The target is the TonB C-terminal domain-containing protein from Anaeromyxobacter.

Target sequence: MPRLLLPALALALACSHSASSPAPSSPAPRCDLEAAAAIPAGVDIRWREAGDEPPRVTPDLCFLRAFRIPSGLRGPRDWIVQFAVLADGRLAGFQMLTDGIEPELACAVWRSLTGCRWTPGRDAAGRPTAFWVKIPMRIR

Starting minibinder sequence: METYTLSVDLFPYDARLKSSVPIYIEMVVRYSGDEPVALTVERAYYEDPSGRLVPVSPEDFERIKREVEEAFRQ

The predicted pose of the binder on its target:
Amino acid sequence: MPRLLLPALALALACSHSASSPAPSSPAPRCDLEAAAAIPAGVDIRWREAGDEPPRVTPDLCFLRAFRIPSGLRGPRDWIVQFAVLADGRLAGFQMLTDGIEPELACAVWRSLTGCRWTPGRDAAGRPTAFWVKIPMRIR
Amino acid sequence: METYTLSVDLFPYDARLKSSVPIYIEMVVRYSGDEPVALTVERAYYEDPSGRLVPVSPEDFERIKREVEEAFRQ
């Protein structure tokens, strides 16, 4: 009964691990798009209606000053960004609603948003309320 | 030649204008390389009580345009 053969199988797995380490992947984009898309449990996010106060960004236009156009874009350059400003001012539910948007562009947009302060919107009774924001944008 | 523009449609803007109704603006941001260098307001609208967007008066447009473009420069 060759009990000595079992250690050899363990060494083969180590070689397989080394051989299955392909060329290192490029560095990932510098943001976590899955986390950006997450919506906290139990949060009701509404669409703004007439009489509701929209959320605000501070300083005024902050995200437009913060947005840097990525170099070397090959995909679509027109998109609709959607995100929620929660009742406490945090951002959630980030999506680029347009198909084929490169992750680098999505991250540049998300970075421009999260680099700013956001004041929640209010319902008609003046209560802080989570609202969706949808902004069509285009690079030419 | 690396000049770009970013068009932004129907952005809600209200804090500086003290309006009792929301104002929406259409803007173009001009870039030099990847840096934003100027913003131009193209159009502005009030939202009426039914949610419809109505162009602001020419006087209000000039005031809104001046205020928004100045805010961008700061």

Nothing here has been assayed; all structures and effects on binding are a model's predictions.

With serine in place of Asp14, the binder is predicted to hold the target more tightly than the starting design does. The aspartate, in a binder loop, lies close to target Glu53, whereas serine only grazes target Arg56. The gain probably comes from relieving repulsion between like charges. This mutant becomes the baseline, on which substitutions are made until one improves on it.

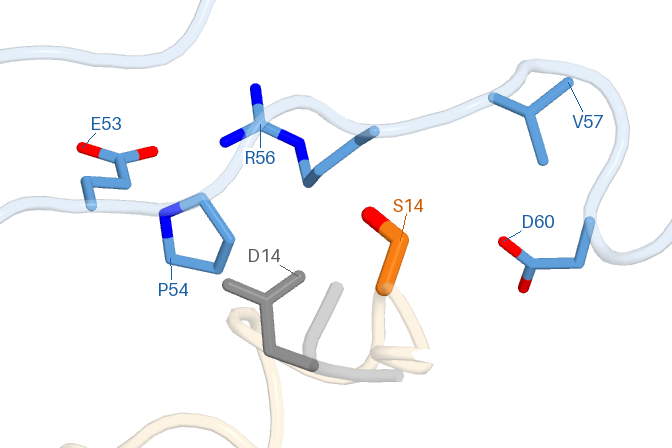
Serine (orange) in place of Asp14 (gray), with target Glu53, Pro54, Arg56, Val57 and Asp60 (blue). Each close-up shows one of several predicted models, with close polar atoms joined by dashes; a bond that most other predictions lack is treated as absent in the text.

For predicted binding, phenylalanine in place of Tyr13 is harmful. Either ring at this loop position rests against target Asp60 and Leu61, but only tyrosine has a hydroxyl to hydrogen-bond with Asp60, which likely accounts for the difference.

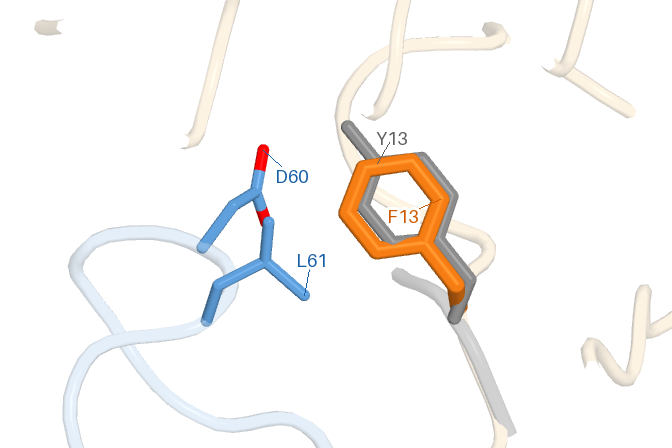
Phenylalanine in place of Tyr13, with target Asp60 and Leu61.

Bearing histidine in place of Phe72, the binder is expected to bind much less strongly. From the binder's helix, phenylalanine lies against target Leu61, Leu64 and Arg65. Histidine hydrogen-bonds to the arginine but leaves both leucines, suggesting that polar bonds cannot replace this hydrophobic contact.

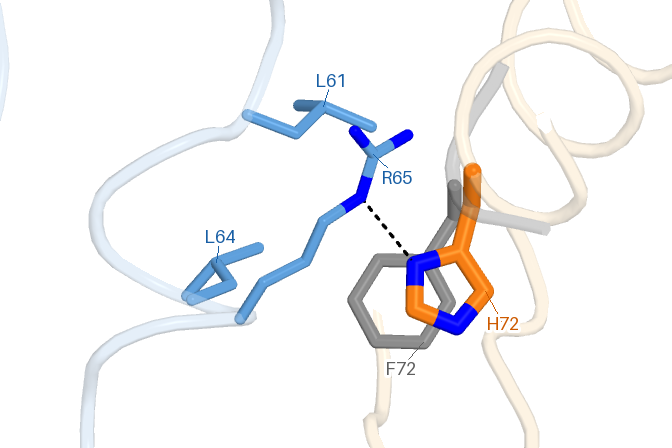
Histidine in place of Phe72, with target Leu61, Leu64 and Arg65.

Versus the baseline, the mutant with glutamine in place of Leu6 is modelled as a far weaker binder. Leucine, on the first strand, meets target Phe67, Trp79 and Met137, of which glutamine keeps only Met137. The binder shifts, and its Asp9 loses a backbone hydrogen bond to target Pro136. An amide seems poorly suited to this nonpolar patch.

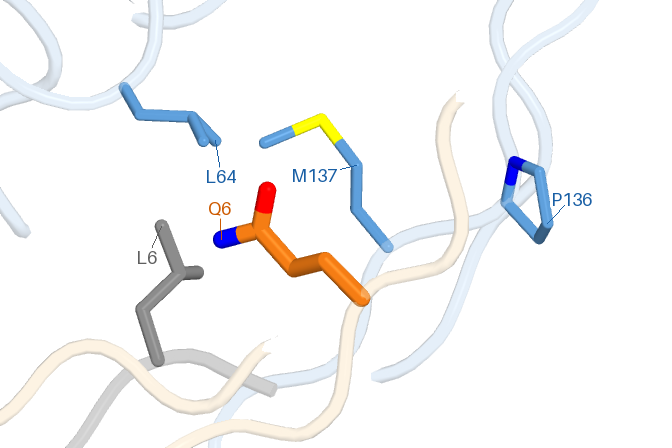
Glutamine in place of Leu6, the old binder overlaid on the new pose, with target Leu64, Pro136 and Met137.

With lysine in place of Leu6, the modelled binder holds on more loosely than the baseline does. Again it moves, and the side chain retains only target Met137. Lysine has a hydrocarbon stem, but its charged tip is presumably costly to bury among aromatic rings.

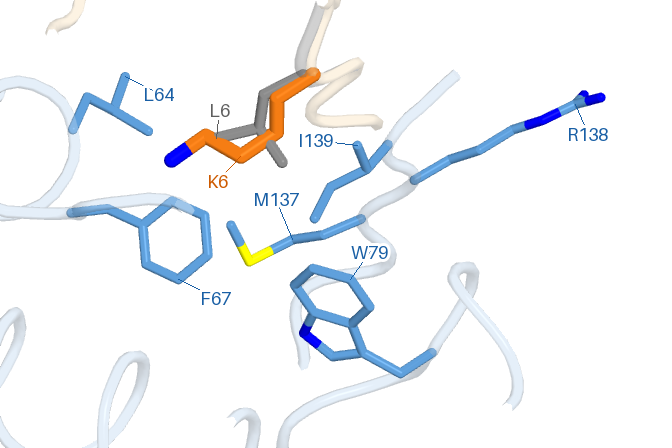
Lysine in place of Leu6, with target Leu64, Phe67, Trp79 and Met137 to Ile139.

Isoleucine in place of Phe72 is very harmful to computed binding. It makes a backbone hydrogen bond to target Arg65 but gives up the ring's contacts with target Leu61 and Leu64. Hydrophobicity alone appears insufficient without the reach or shape of phenylalanine.

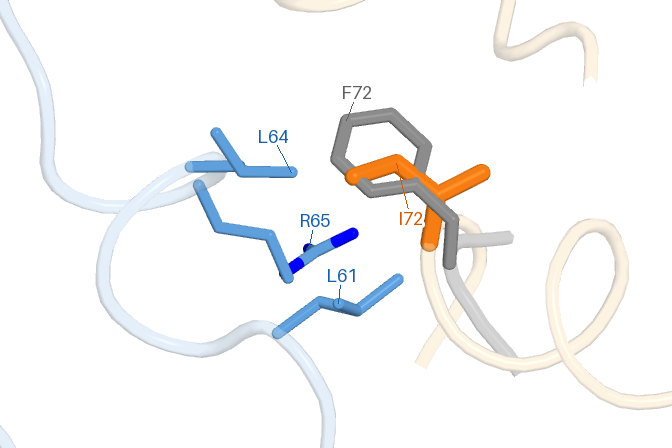
Isoleucine in place of Phe72, with target Leu61, Leu64 and Arg65.

Carrying isoleucine in place of Tyr4, the binder is predicted to bind less strongly. This first-strand position keeps target Ile69 and Ile139 and adds Phe67. However, the binder repositions: its Thr5 loses backbone pairing with target Arg140, and its Leu6 leaves target Phe67 and Trp79. These losses may outweigh the local gain.

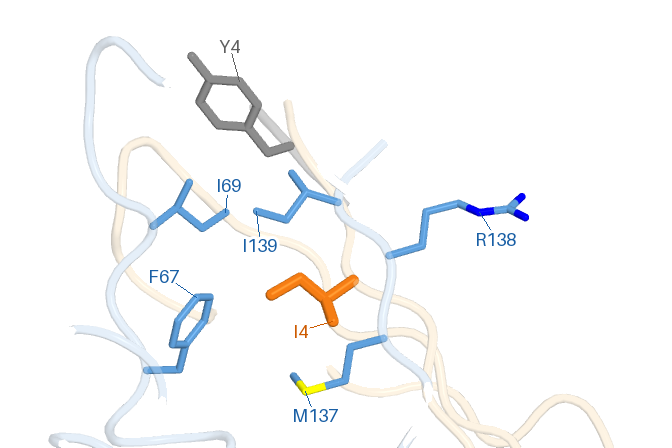
Isoleucine in place of Tyr4, the old binder overlaid on the new pose, with target Phe67, Ile69 and Met137 to Ile139.

Against the baseline, the mutant with arginine in place of Glu47 is expected to be the weaker binder. The third-strand glutamate forms a salt bridge with target Arg48, while arginine finds no lasting partner and the binder shifts. Exchanging an attraction for a potential repulsion is the likely cause.

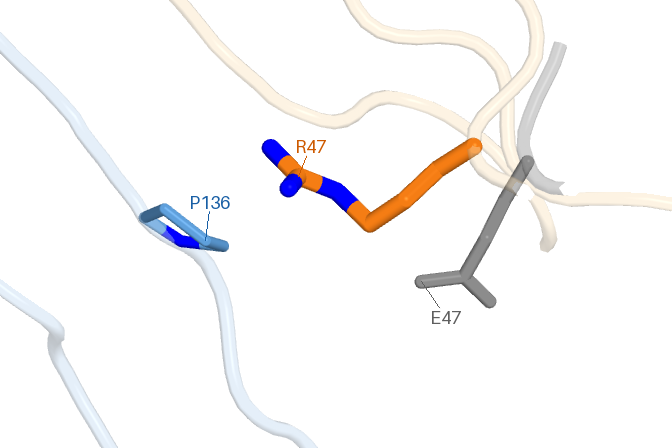
Arginine in place of Glu47, the old binder overlaid on the new pose, with target Pro136.

With phenylalanine in place of Val29, the binder's predicted hold is looser than the baseline's. Both residues touch target Leu64 from the second strand, but binder Glu35 and Pro36 now lose target Arg68, and binder Phe72 loses target Leu61. The larger ring may disturb the surrounding fit.

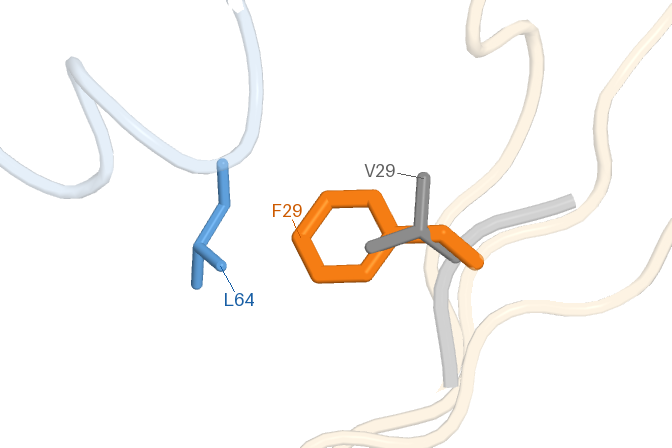
Phenylalanine in place of Val29, with target Leu64.

For modelled binding, glutamate in place of Asp9 is essentially inconsequential. Both first-strand residues lie against target Pro136 and hydrogen-bond to it backbone to backbone, an interaction that need not depend on side-chain length. The baseline keeps aspartate.

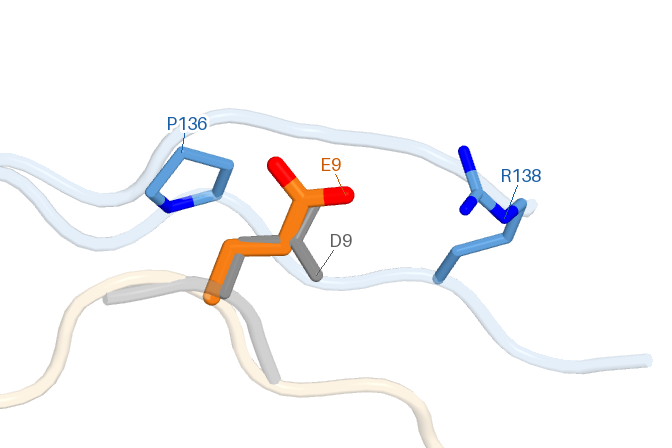
Glutamate in place of Asp9, with target Pro136 and Arg138.

Bearing glutamine in place of Phe72, the binder is computed to bind far less strongly. A backbone hydrogen bond to target Arg65 is all this position offers. As with histidine and isoleucine, losing target Leu61 and Leu64 is the probable cost.

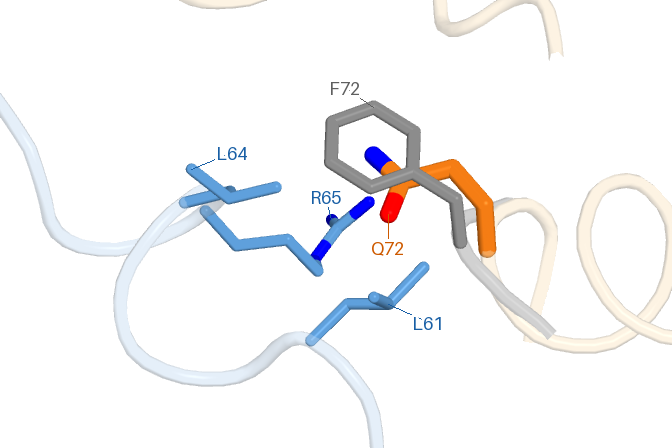
Glutamine in place of Phe72, with target Leu61, Leu64 and Arg65.

Relative to the baseline, the mutant with alanine in place of Phe72 is predicted to be the weaker binder. Its methyl group only brushes target Leu61 and Arg65. Binder Leu39 now settles against target Leu61, which may explain why the penalty is smaller than for the larger replacements.

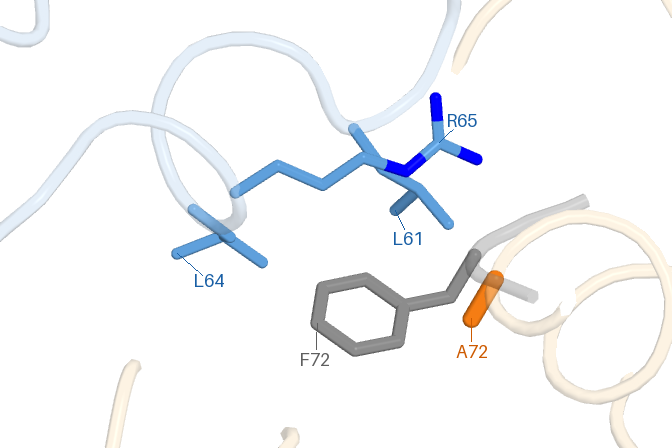
Alanine in place of Phe72, with target Leu61, Leu64 and Arg65.

With valine in place of Leu6, the binder is expected to hold on more loosely than the baseline does. Valine touches target Leu64 and Met137 but misses Phe67 and Trp79. Although nonpolar, it seems too short to stand in for leucine.

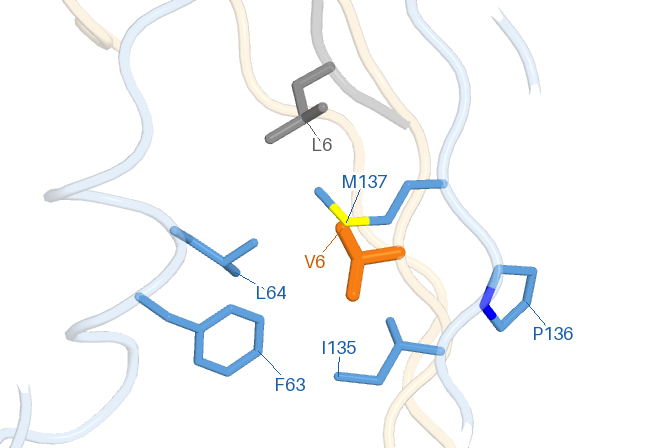
Valine in place of Leu6, the old binder overlaid on the new pose, with target Phe63, Leu64 and Ile135 to Met137.

For predicted binding, valine in place of Pro12 is beneficial. Proline, at the end of the first strand, touches target Pro54, whereas valine has no persistent contact, so its own interactions do not explain the result. Removing proline's backbone constraint may let the strand settle differently: binder Val8 gains target Leu64, and binder Leu10 takes over target Phe63 from binder Phe11. This mutant, which retains Ser14, becomes the baseline.

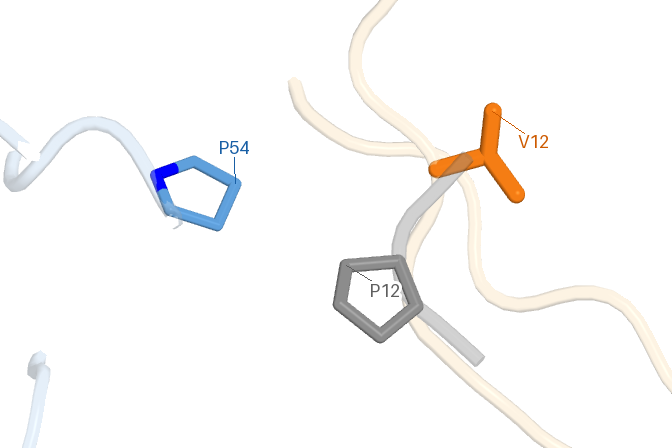
Valine in place of Pro12, with target Pro54.

Carrying aspartate in place of Leu39, the binder is modelled to bind much less strongly. The third-strand leucine only skims target Leu61 and Leu64. Aspartate gains a salt bridge to target Arg65, but the binder moves, and its Leu6 and Val8 lose target Met137. A charge beside the hydrophobic patch apparently costs more than the bridge returns.

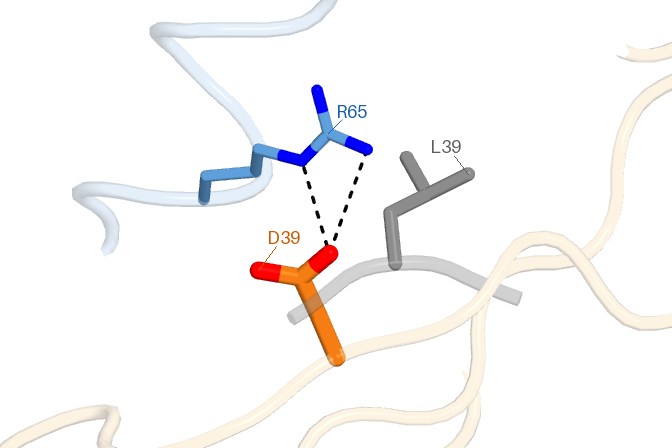
Aspartate in place of Leu39, the old binder overlaid on the new pose, with target Arg65.

Versus the baseline, the mutant with phenylalanine in place of Tyr31 is predicted to bind about equally well. The second-strand ring still rests on target Phe67 and Ile69, so the lost hydrogen bond to the Phe67 backbone appears dispensable. Tyrosine stays in the baseline.

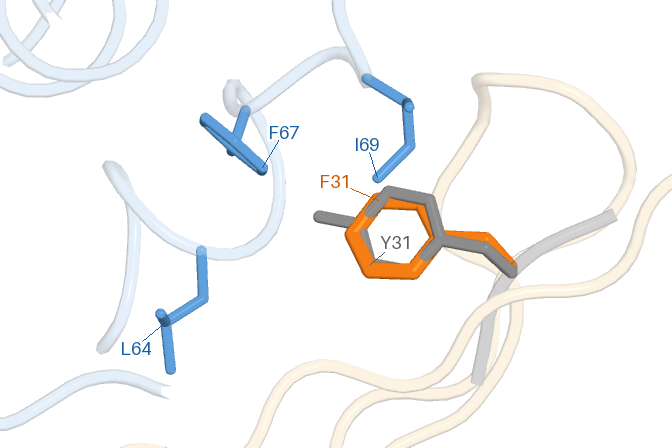
Phenylalanine in place of Tyr31, with target Leu64, Phe67 and Ile69.

With glutamate in place of Ser14, the binder's computed hold is far looser than the baseline's. In this baseline, serine hydrogen-bonds to target Asp60. Glutamate instead lies against target Pro54 and Arg56, which binder Tyr13 relinquishes. Together with the original aspartate, this suggests that an acid here is unwelcome near target Glu53 and Asp60.

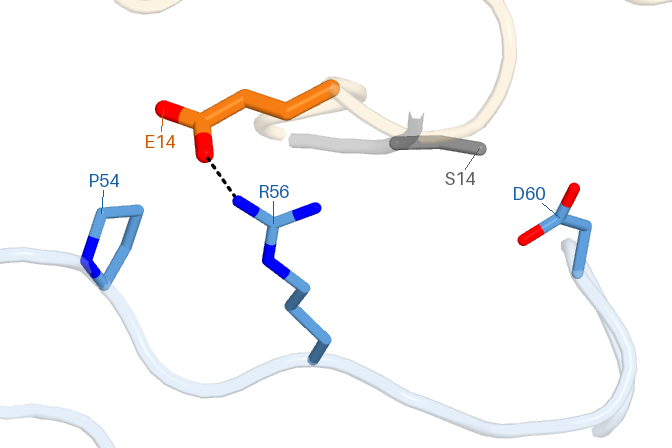
Glutamate in place of Ser14, with target Pro54, Arg56 and Asp60.

Leucine in place of Glu47 does great harm to predicted binding. Glutamate touches target Ala50 and forms a salt bridge with Arg48; leucine meets target Arg48 and Pro54 but cannot pair charges. Binder Arg16 also loses its bridge to target Asp60. As with the arginine substitution, the missing negative charge seems to matter.

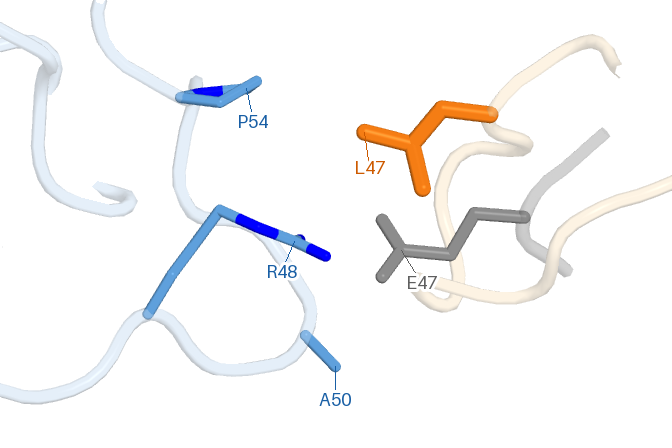
Leucine in place of Glu47, with target Arg48, Ala50 and Pro54.

Bearing threonine in place of Tyr31, the binder is expected to bind far less strongly. Threonine loses target Phe67 altogether and scarcely reaches Ile69. Since phenylalanine is tolerated, the ring is probably what this position needs.

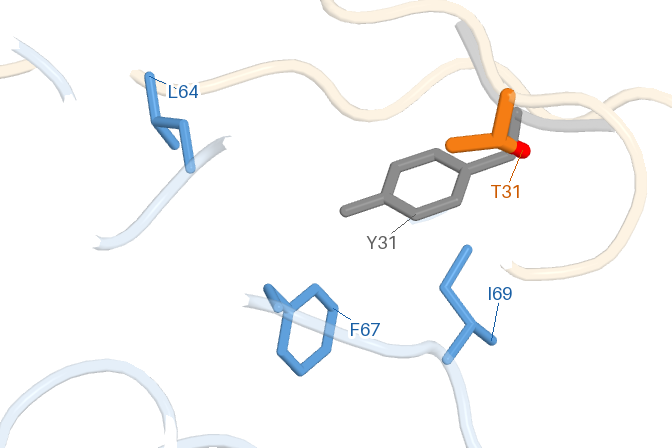
Threonine in place of Tyr31, with target Leu64, Phe67 and Ile69.

The best design overall carries valine in place of Pro12 and serine in place of Asp14. It is predicted to bind far better than the starting design, and its interface is modelled with confidence.

Final sequence: METYTLSVDLFVYSARLKSSVPIYIEMVVRYSGDEPVALTVERAYYEDPSGRLVPVSPEDFERIKREVEEAFRQ

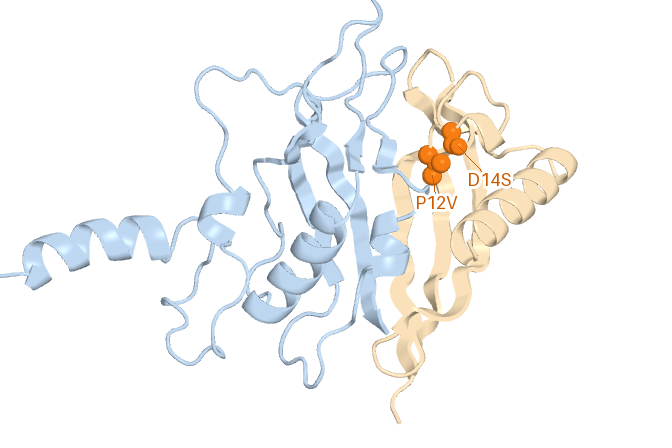
The final complex, with the target pale blue, the binder pale orange, and binder Val12 and Ser14 as orange spheres.

The predictions favor a binder whose first strand pairs, through the backbones of Thr5, Ser7 and Asp9, with target Arg140, Arg138 and Pro136. Alongside it, well-fitted hydrophobic groups carry the interface: Tyr4 against target Ile69 and Ile139, Leu6 against target Phe67 and Met137, tyrosine or phenylalanine at binder position 31 against target Phe67 and Ile69, and Phe72 against target Leu64 and Arg65. Around these, they favor binder Glu47 opposite target Arg48, valine over proline at position 12, and a small, neutral residue at 14, which joins binder Arg16 at target Asp60. Tyrosine is preferred to phenylalanine at 13, though this is tested only alongside Pro12. The changes to avoid in the binder are an acid at 14 or 39, polar or shorter residues at 6, a bulky ring at 29, loss of the acid at 47, and loss of the rings at 4, 31 and 72.